An antibody against HI_0028, swap by swap

The starting design was an antibody Fv that sat with loops from both chains against UPF0250 protein HI_0028 from Pasteurellaceae, mostly along a helix near the target's N terminus and the loop after it.

Target sequence: MTIENDYAKLKELMEFPAKMTFKVAGINREGLAQDLIQVVQKYIKGDYIPKEKRSSKGTYNSVSIDIIAENFDQVETLYKELAKVEGVKMVI

Starting design: VH: QVQLVQSGAEVKKPGASVKVSCKASGYTFTGVFMHWVRQAPGQGLEWMGRIYAESGGTKYAPRLQDRVTMTRDTSTSTVYMELSSLRSEDTAVYYCARLSGADSAYWGQGTTVTVSS VL: DVVMTQSPLSLPVTLGQPASISCKSSQSLFSIQLGQLLNWFQQRPGQSPRRLIYEGTKRASGVPDRFSGSGSGTDFTLKISRVEAEDVGVYYCMQRVELPDTFGQGTRLEIK

Backbone model:
């Protein structure tokens, strides 16, 4: 199943301001979490402490970032821009 | 603080229509869904539908979709629910409610609609 | 429609004792982005409902800590650690994962 997210379904469920977590799966590389935070900070200012979890074989890393979104345009933009970060395989 | 204040009680005959209002205050009206839920005497809660205040877009429960209409007036932060072709089974307390959101849900005080011949 | 089944439907409890209410759904209520899309509401006699728990386990603002929610997926539980007189009323679970939103039948909590 592609986890590019059903934006129509998510838009129907969300009310704002909304606390949410972006979970980003990607290649285990140095700087992944920092690159993701830079994208988030470009669109939503804040102090972000990412939570990282490595796959059991160490090939992939999962980075979770908690945000507060003010509207759905911010949510949609972050899904698109986080997916563009080098090494990212999936944004949930 | 958020408040949802509804219009007063109504007594109607079968076949008539009723329009209930719900005025919101204390939050940004346009970014939320407003739901309508009803409760027949002695019974549980039944979801009727919702309206997205910004666009006016609606979704209705299939059982009611041919008889219910929801609208809003963004200038007064008010939503309306109109139920047509009333039957005695429509006798209930009608609530507007914000049912989702991070920290709290808010319900109006309820509007009693009585349908009797 | 997602069917929400509560048990018990009637729950007499002695003051100061714990109470537990089960809610089961006919499909998973989990959203990766939004968590467990399950609310618990309390309706005191003659009043509008109020939310106790959102996202399955999170206590709404102003709700006493004797109320707790647990569970995930299809099985959810509301617990009251020590029942007080003001807890008399009907408790409803509600799912919001698929339209139409649906409620459980309600559990009437009474002091015996």
């Amino acid at each position: 199943m592609t986890i590019e997210n059903d934006y129509a379904k998510l838009k129907e469920l969300m009310e704002f301001p909304a606390k949410m977590t972006f979970k980003v799966a990607g290649i285990n590389r140095e700087g992944l979490a920092q690159d993701l935070i830079q994208v988030v900070q470009k669109y939503i200012k804040g102090d972000y402490i990412p939570k990282e979890k490595r796959s059991s074989k160490g090939t992939y890393n999962s980075v979770s970032i908690d945000i507060i979104a003010e509207n759905f345009d911010q949510v949609e933009t972050l899904y698109k821009e986080l997916a563009k970060v080098e090494g990212v395989k999936m944004v949930i | 603080q958020v408040q949802l204040v509804q219009s007063g009680a109504e007594v109607k005959k079968p076949g008539a229509s009723v329009k209930v209002s719900c005025k919101a205050s204390g939050y940004t009206f346009t970014g939320v869904f407003m739901h309508w839920v009803r409760q027949a005497p002695g019974q549980g809660l039944e979801w009727m539908g919702r309206i997205y205040a910004e666009s006016g877009g609606t979704k209705y429960a299939p059982r009611l979709q041919d008889r219910v209409t929801m609208t809003r007036d963004t200038s007064t932060s008010t939503v309306y629910m109109e139920l047509s072709s009333l039957r005695s089974e429509d006798t209930a307390v009608y609530y507007c409610a914000r049912l989702s959101g991070a920290d709290s849900a808010y319900w109006g005080q309820g509007t009693t609609v009585t349908v009797s011949s | 429609d997602v069917v929400m089944t509560q048990s018990p439907l009637s729950l007499p409890v002695t003051l100061g004792q714990p109470a537990s209410i089960s809610c089961k759904s006919s499909q998973s209520l989990f959203s990766i982005q939004l968590g467990q899309l399950l609310n618990w509401f309390q309706q005191r006699p003659g009043q509008s409902p109020r939310r106790l728990i959102y996202e399955g386990t999170k206590r709404a603002s102003g709700v006493p800590d004797r109320f707790s929610g647990s569970g995930s997926g299809t099985d959810f539980t509301l617990k009251i650690s020590r029942v007080e007189a003001e807890d008399v009323g009907v408790y409803y679970c509600m799912q919001r994962v698929e339209l139409p939103d649906t409620f459980g039948q309600g559990t009437r909590l009474e002091i015996k």

Numbering runs sequentially along each chain, and antibody residues are marked heavy or light. Light I32, Q33 and L34 covered a hydrophobic patch formed by target L10, L13, M14 and I92. Light E98 paired with target K9, heavy R50 paired with target E12, and heavy F33 rested against target E15. All structures and binding outcomes here are computed estimates, and none was measured.

The first variant combined R to Y at heavy position 98 with E to W at light position 98. The arginine had grazed target F16, and the glutamate had formed the salt bridge to target K9. The pair came out far behind the start in the prediction, with no reliable pose. Trading charged side chains for bulky rings may have disturbed the fit, but neither swap was tested alone.

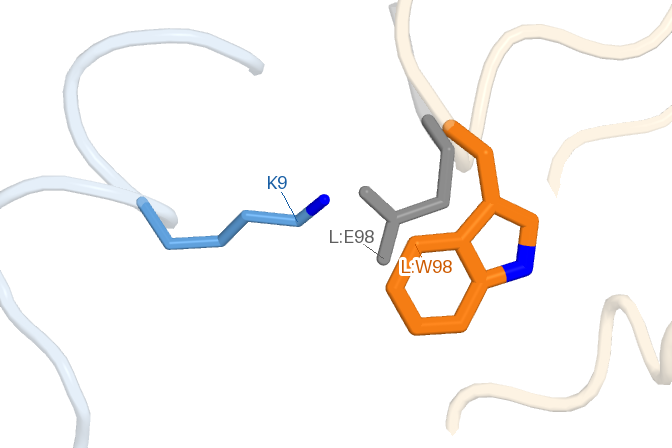
Light E to W at position 98 near target K9, laid onto the earlier pose, with the old side chain gray, the new one orange and the target blue. These views use one predicted model apiece and draw its polar contacts as dashes; the text counts only contacts that most of the models share.

Next came S to T at heavy position 100 and R to G at light position 96. The serine had brushed target E15, while the arginine hydrogen-bonded to the backbone of target L13. This was a poorer predicted binder and could not be placed confidently. Glycine removes a side chain and loosens a loop, a plausible cost, though the two effects cannot be separated.

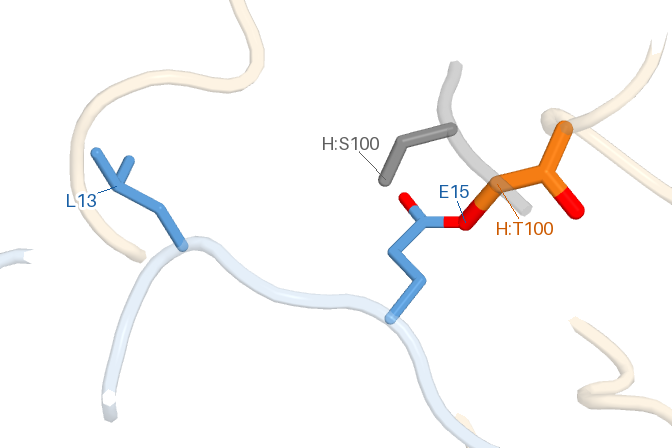
Heavy S to T at position 100, with target L13 and E15.

A single swap, L to Y at light position 34, replaced a leucine nestled among target L10, L13 and M14. It was computed to be unfavorable. The pose was uncertain, but a larger ring with a polar tip may fit poorly among those greasy side chains.

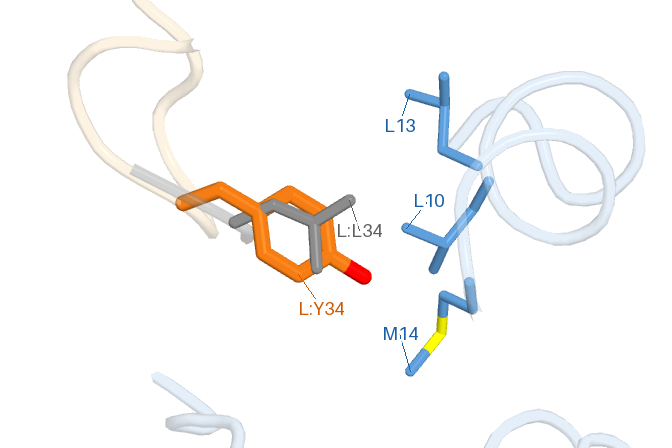
Light L to Y at position 34, laid onto the earlier pose beside target L10, L13 and M14.

E to Y at light position 98 changed only the partner of target K9. The variant fell behind in the prediction and had no dependable pose. Tyrosine, like tryptophan, cannot form a salt bridge, which suggests that the negative charge was useful here.

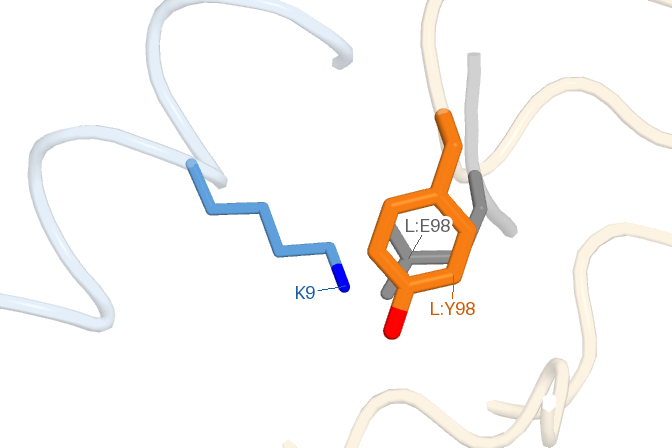
Light E to Y at position 98, with target K9.

Another variant joined V to Y at heavy position 32 with Q to I at light position 33. The valine had only skimmed target F16, and the glutamine lay against target L10 and I92. Predicted binding was poorer. Without a trustworthy pose, the contacts offer no explanation.

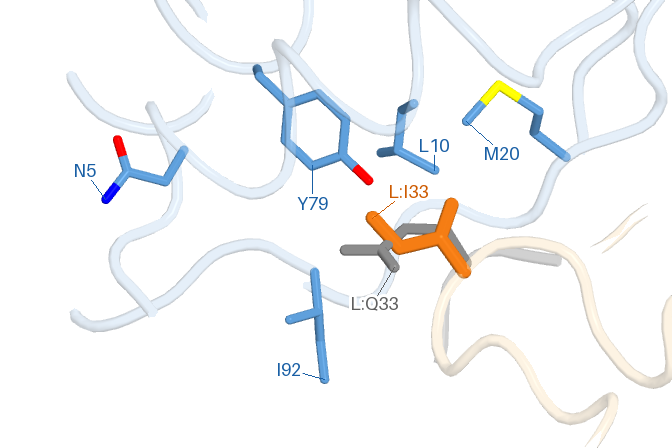
Light Q to I at position 33, with target L10, M20, Y79 and I92.

S to R at heavy position 100 lengthened a side chain that had scarcely reached target E15. This swap was computed to be favorable, and the variant replaced the start as the template, the design on which further swaps were made. The arginine lay against target E15 and P17. No salt bridge appeared, so the benefit probably came from fuller contact with the target loop.

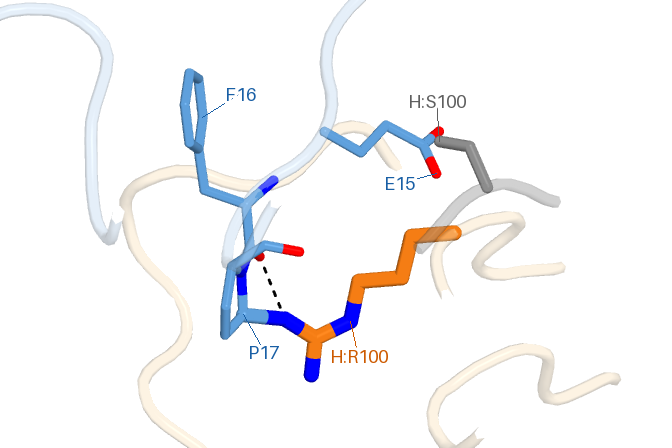
Heavy S to R at position 100 near target E15, F16 and P17, with the old binder laid onto the new pose.

The following variant made two heavy swaps, R to T at position 100 and G to N at position 101. The arginine had been touching target E15 and P17, whereas the glycine had no lasting contact. It came out ahead in the prediction, and both swaps entered the template.

Heavy T100 now rested on target F16 and P17. Heavy N101 made backbone-to-backbone hydrogen bonds with target E15 and K19, also bonded to the E15 backbone through its side chain, and touched target A18. Nearby, heavy H35 met target E15, heavy R98 bonded to the backbone of target F16, and heavy A102 met target P17. Together the swaps seem to have seated the third heavy loop along the target's exposed backbone.

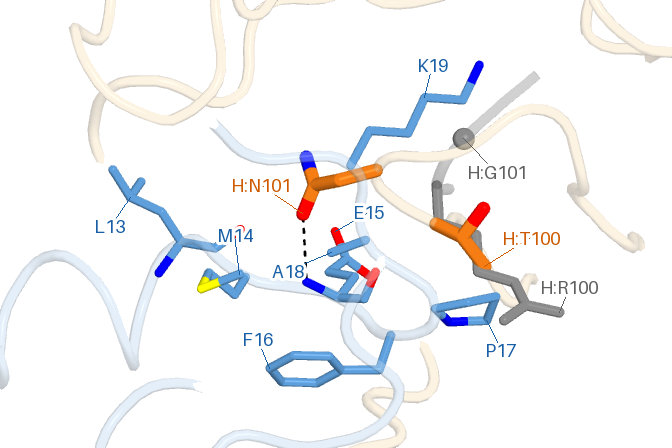
Heavy R to T at position 100 and G to N at position 101, with target L13 through K19.

G to D at heavy position 31 was then paired with A to S at heavy position 102. The glycine had faint contact with target E15 and F16, and the alanine sat against target P17. The prediction was about level, so the template stayed. The aspartate reached target N71 and the serine hydrogen-bonded to the backbone of target P17. Such polar contacts may only repay the cost of shedding water.

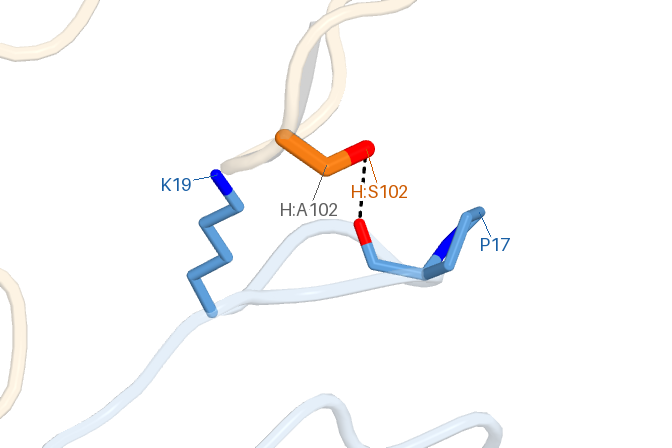
Heavy A to S at position 102, with target P17 and K19.

V to H at heavy position 32 and F to Y at light position 30 altered residues with no consistent target contact in the template. The result was a better predicted binder, and both swaps were carried forward. The histidine lay against target F16 and hydrogen-bonded to its backbone, while the tyrosine just grazed target K23. Heavy R50 gained a salt bridge to target E15, heavy A102 a backbone bond with target P17, and light L99 contact with target E12, although light R96 lost its bond to target L13. A ring that both packs and bonds makes histidine the likelier contributor, but it was not isolated.

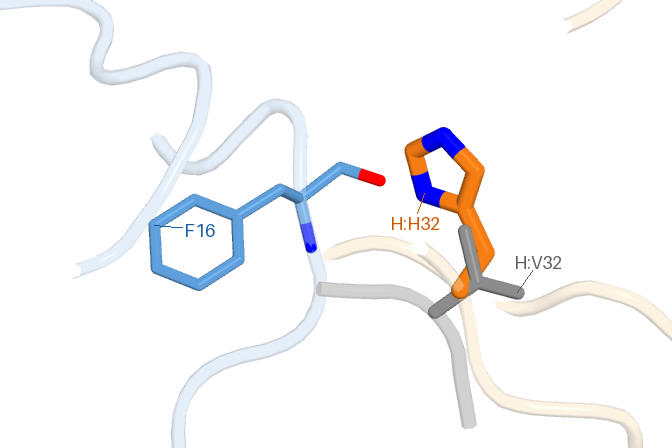
Heavy V to H at position 32, with target F16.

The next pair was T to V at heavy position 100, which had rested on target F16 and P17, and L to Y at light position 99, which had touched target E12. It was computed to be strongly unfavorable. The antibody shifted, putting the valine on target E15 and the tyrosine on target E12 and L13. Heavy H32 no longer packed against target F16, and heavy H35 left target E15. Either the missing hydroxyl or the added bulk could have unseated it.

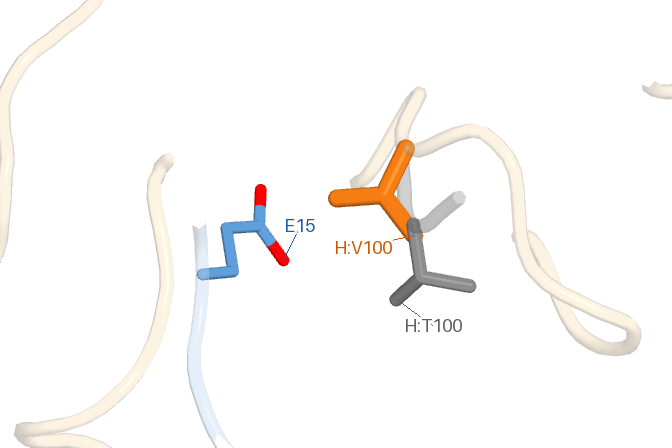
Heavy T to V at position 100 near target E15, with the old binder laid onto the new pose.

R to G at heavy position 50 came with L to G at light position 34. The arginine had bonded to target E15 and the backbone of target E12, and the leucine contacted target L10, L13, M14 and M20. This variant trailed far behind in the prediction, without a settled pose. Removing a charge pair and a hydrophobic anchor together probably left too little to hold it.

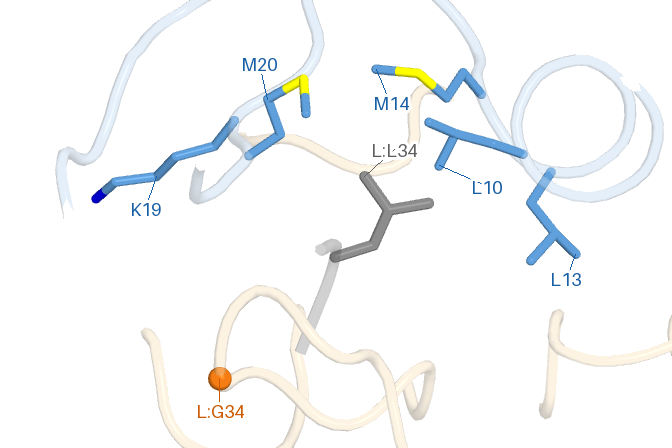
Light L to G at position 34, laid onto the earlier pose beside target L10, L13, M14 and M20.

L to F at light position 37 enlarged a residue that had only brushed target L13. It gave a much poorer predicted binder. The ring did reach target L13, but light L34 lost its own contact there, and light K58 pressed against target K19. The phenylalanine may have displaced a useful neighbor while bringing positive charges together.

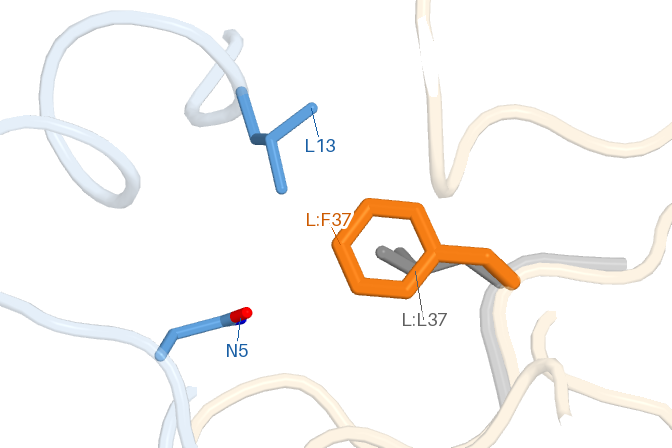
Light L to F at position 37, with target N5 and L13.

A to S at heavy position 102 returned, now with R to M at light position 96. The alanine had touched target P17 and shared a backbone bond with it, and the arginine formed a salt bridge with target E15. The combination was computed to be highly unfavorable. The pose moved, with the serine meeting target E15, the methionine meeting target K9 and L13, and heavy H32 leaving target F16. Since the serine had been tolerated in an earlier pairing, the lost salt bridge is the stronger suspect.

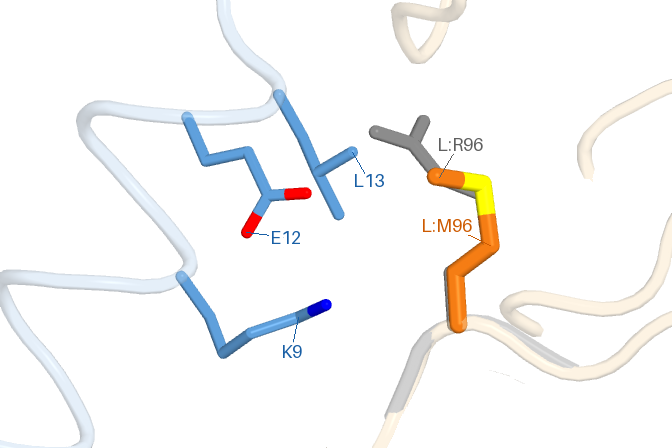
Light R to M at position 96 near target K9, E12 and L13, with the old binder laid onto the new pose.

R to M at light position 96 was also tried with I to P at light position 32, replacing the partner of target E15 and an isoleucine lying on target K23 and I92. This too came out far behind in the prediction. The proline hardly reached target I92, and the antibody slid much as before, with heavy F33 moving from target E15 to K11 and E12. The repeated shift points to the shared swap, though proline may have added its own cost.

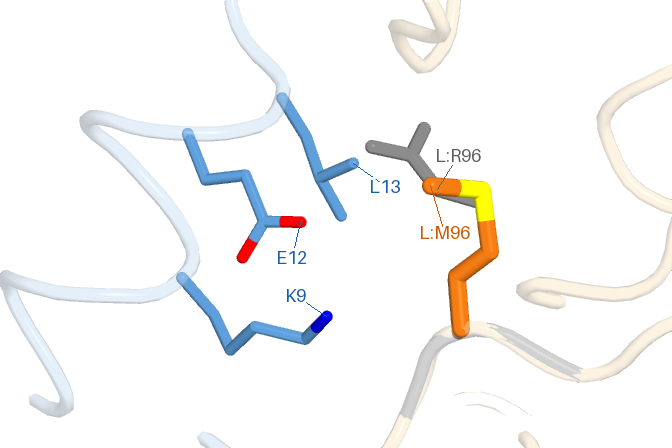
Target K9, E12 and L13 around light R to M at position 96, with the old binder laid onto the new pose.

N to D at heavy position 101 changed the charge of the residue that touched target A18 and bonded to the backbone of target E15 and K19. It was a poorer predicted binder. The aspartate kept those contacts and added a backbone bond with target P17. Elsewhere, heavy K59 paired with target E12, while light Q33 left target I92 and light L99 left target E12. The contacts do not clearly explain the result, but a negative charge near target E15 may be costly.

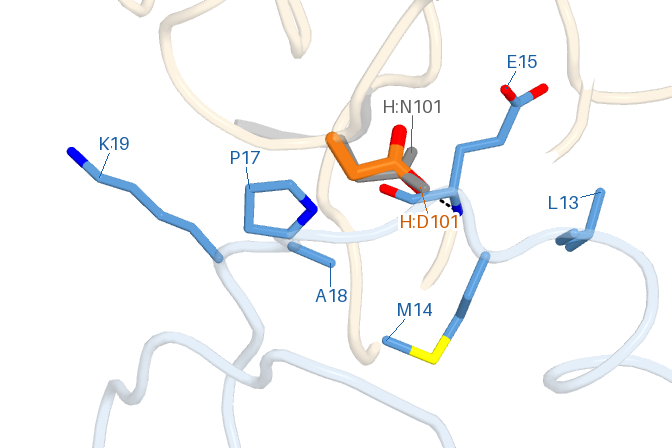
Heavy N to D at position 101, with target E15, P17, A18 and K19.

N to L at heavy position 101 replaced the same backbone-binding asparagine, alongside S to V at heavy position 104, where serine had skimmed target P17. Predicted binding was much poorer. The leucine touched target L13 in place of the former hydrogen bonds, the valine found no stable partner, and heavy H32 and H35 lost contacts with the target loop. A greasy side chain probably suits this stretch of polar backbone badly, although the valine may share the blame.

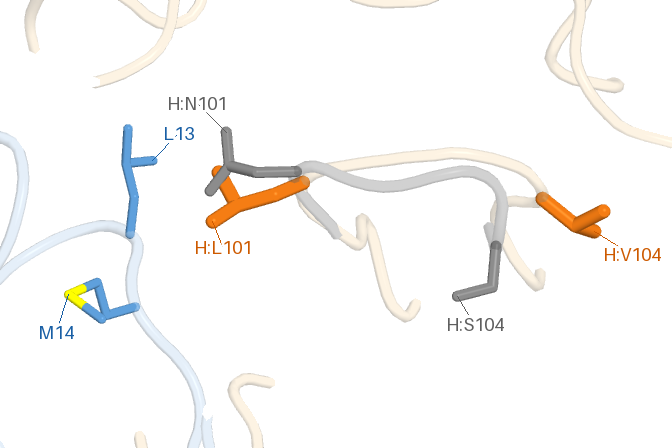
Heavy N to L at position 101 and S to V at position 104 near target L13 and M14, with the old binder laid onto the new pose.

H to K at heavy position 35 was combined with Q to Y at light position 33. The histidine had hydrogen-bonded to target E15. The glutamine had lain against target L10, M20 and I92 and bonded to target Y79 and the T21 backbone. The variant came out far behind in the prediction. The lysine formed a salt bridge with target E15, but heavy R50 lost its own. The tyrosine bonded to target D6, giving up the bonds to target T21 and Y79. Both swaps may have traded well-fitted interactions for less useful ones.

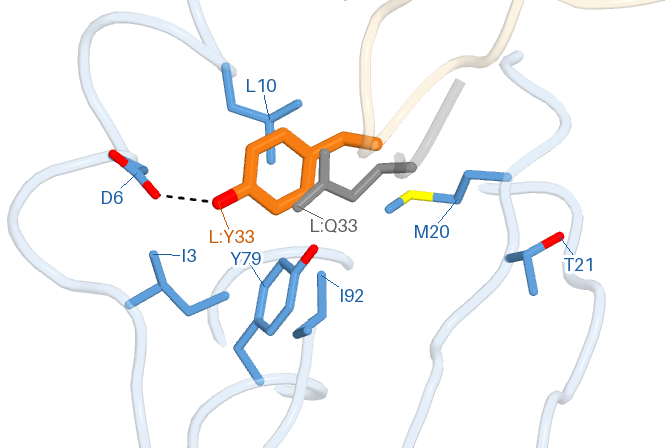
Light Q to Y at position 33, with target D6, L10, M20, T21, Y79 and I92.

The best design overall was the template carrying heavy H32, T100 and N101 and light Y30. It was a far better predicted binder than the start, with a confidently modelled interface.

Final design: VH: QVQLVQSGAEVKKPGASVKVSCKASGYTFTGHFMHWVRQAPGQGLEWMGRIYAESGGTKYAPRLQDRVTMTRDTSTSTVYMELSSLRSEDTAVYYCARLTNADSAYWGQGTTVTVSS VL: DVVMTQSPLSLPVTLGQPASISCKSSQSLYSIQLGQLLNWFQQRPGQSPRRLIYEGTKRASGVPDRFSGSGSGTDFTLKISRVEAEDVGVYYCMQRVELPDTFGQGTRLEIK

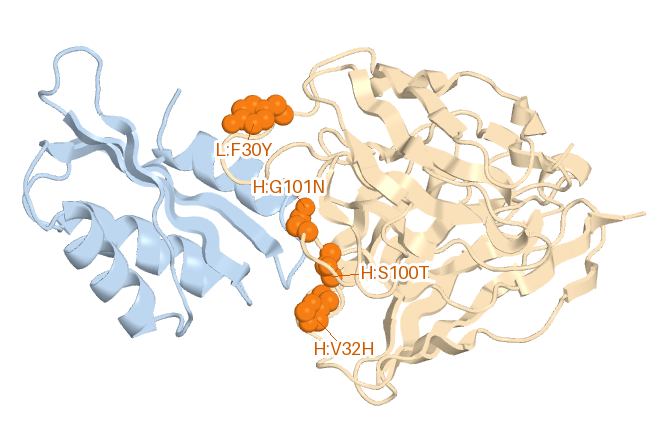
The whole final complex, with the target pale blue, the binder pale orange and side chains that differ from the start as orange spheres.

Against this target, the predictions favor a binder that follows the backbone from target E15 to K19 with hydrogen bonds and close packing. Histidine at heavy 32, threonine at heavy 100 and a neutral asparagine at heavy 101 served that role, supported by heavy R98 and A102. They also favor surrounding target E15 with arginines at heavy 50 and light 96, plus heavy H35 and F33. On the hydrophobic patch, they favor aliphatic side chains at light 32 and 34, with a glutamine between them that both packs and hydrogen-bonds.

The predictions argue against aromatic rings at light 34, 37 and 98 and a negative charge at heavy 101. Paired swaps also caution against removing the arginines around target E15 or replacing light Q33. An added contact was no guarantee of better predicted binding, especially when it displaced one already holding the target loop or the hydrophobic patch.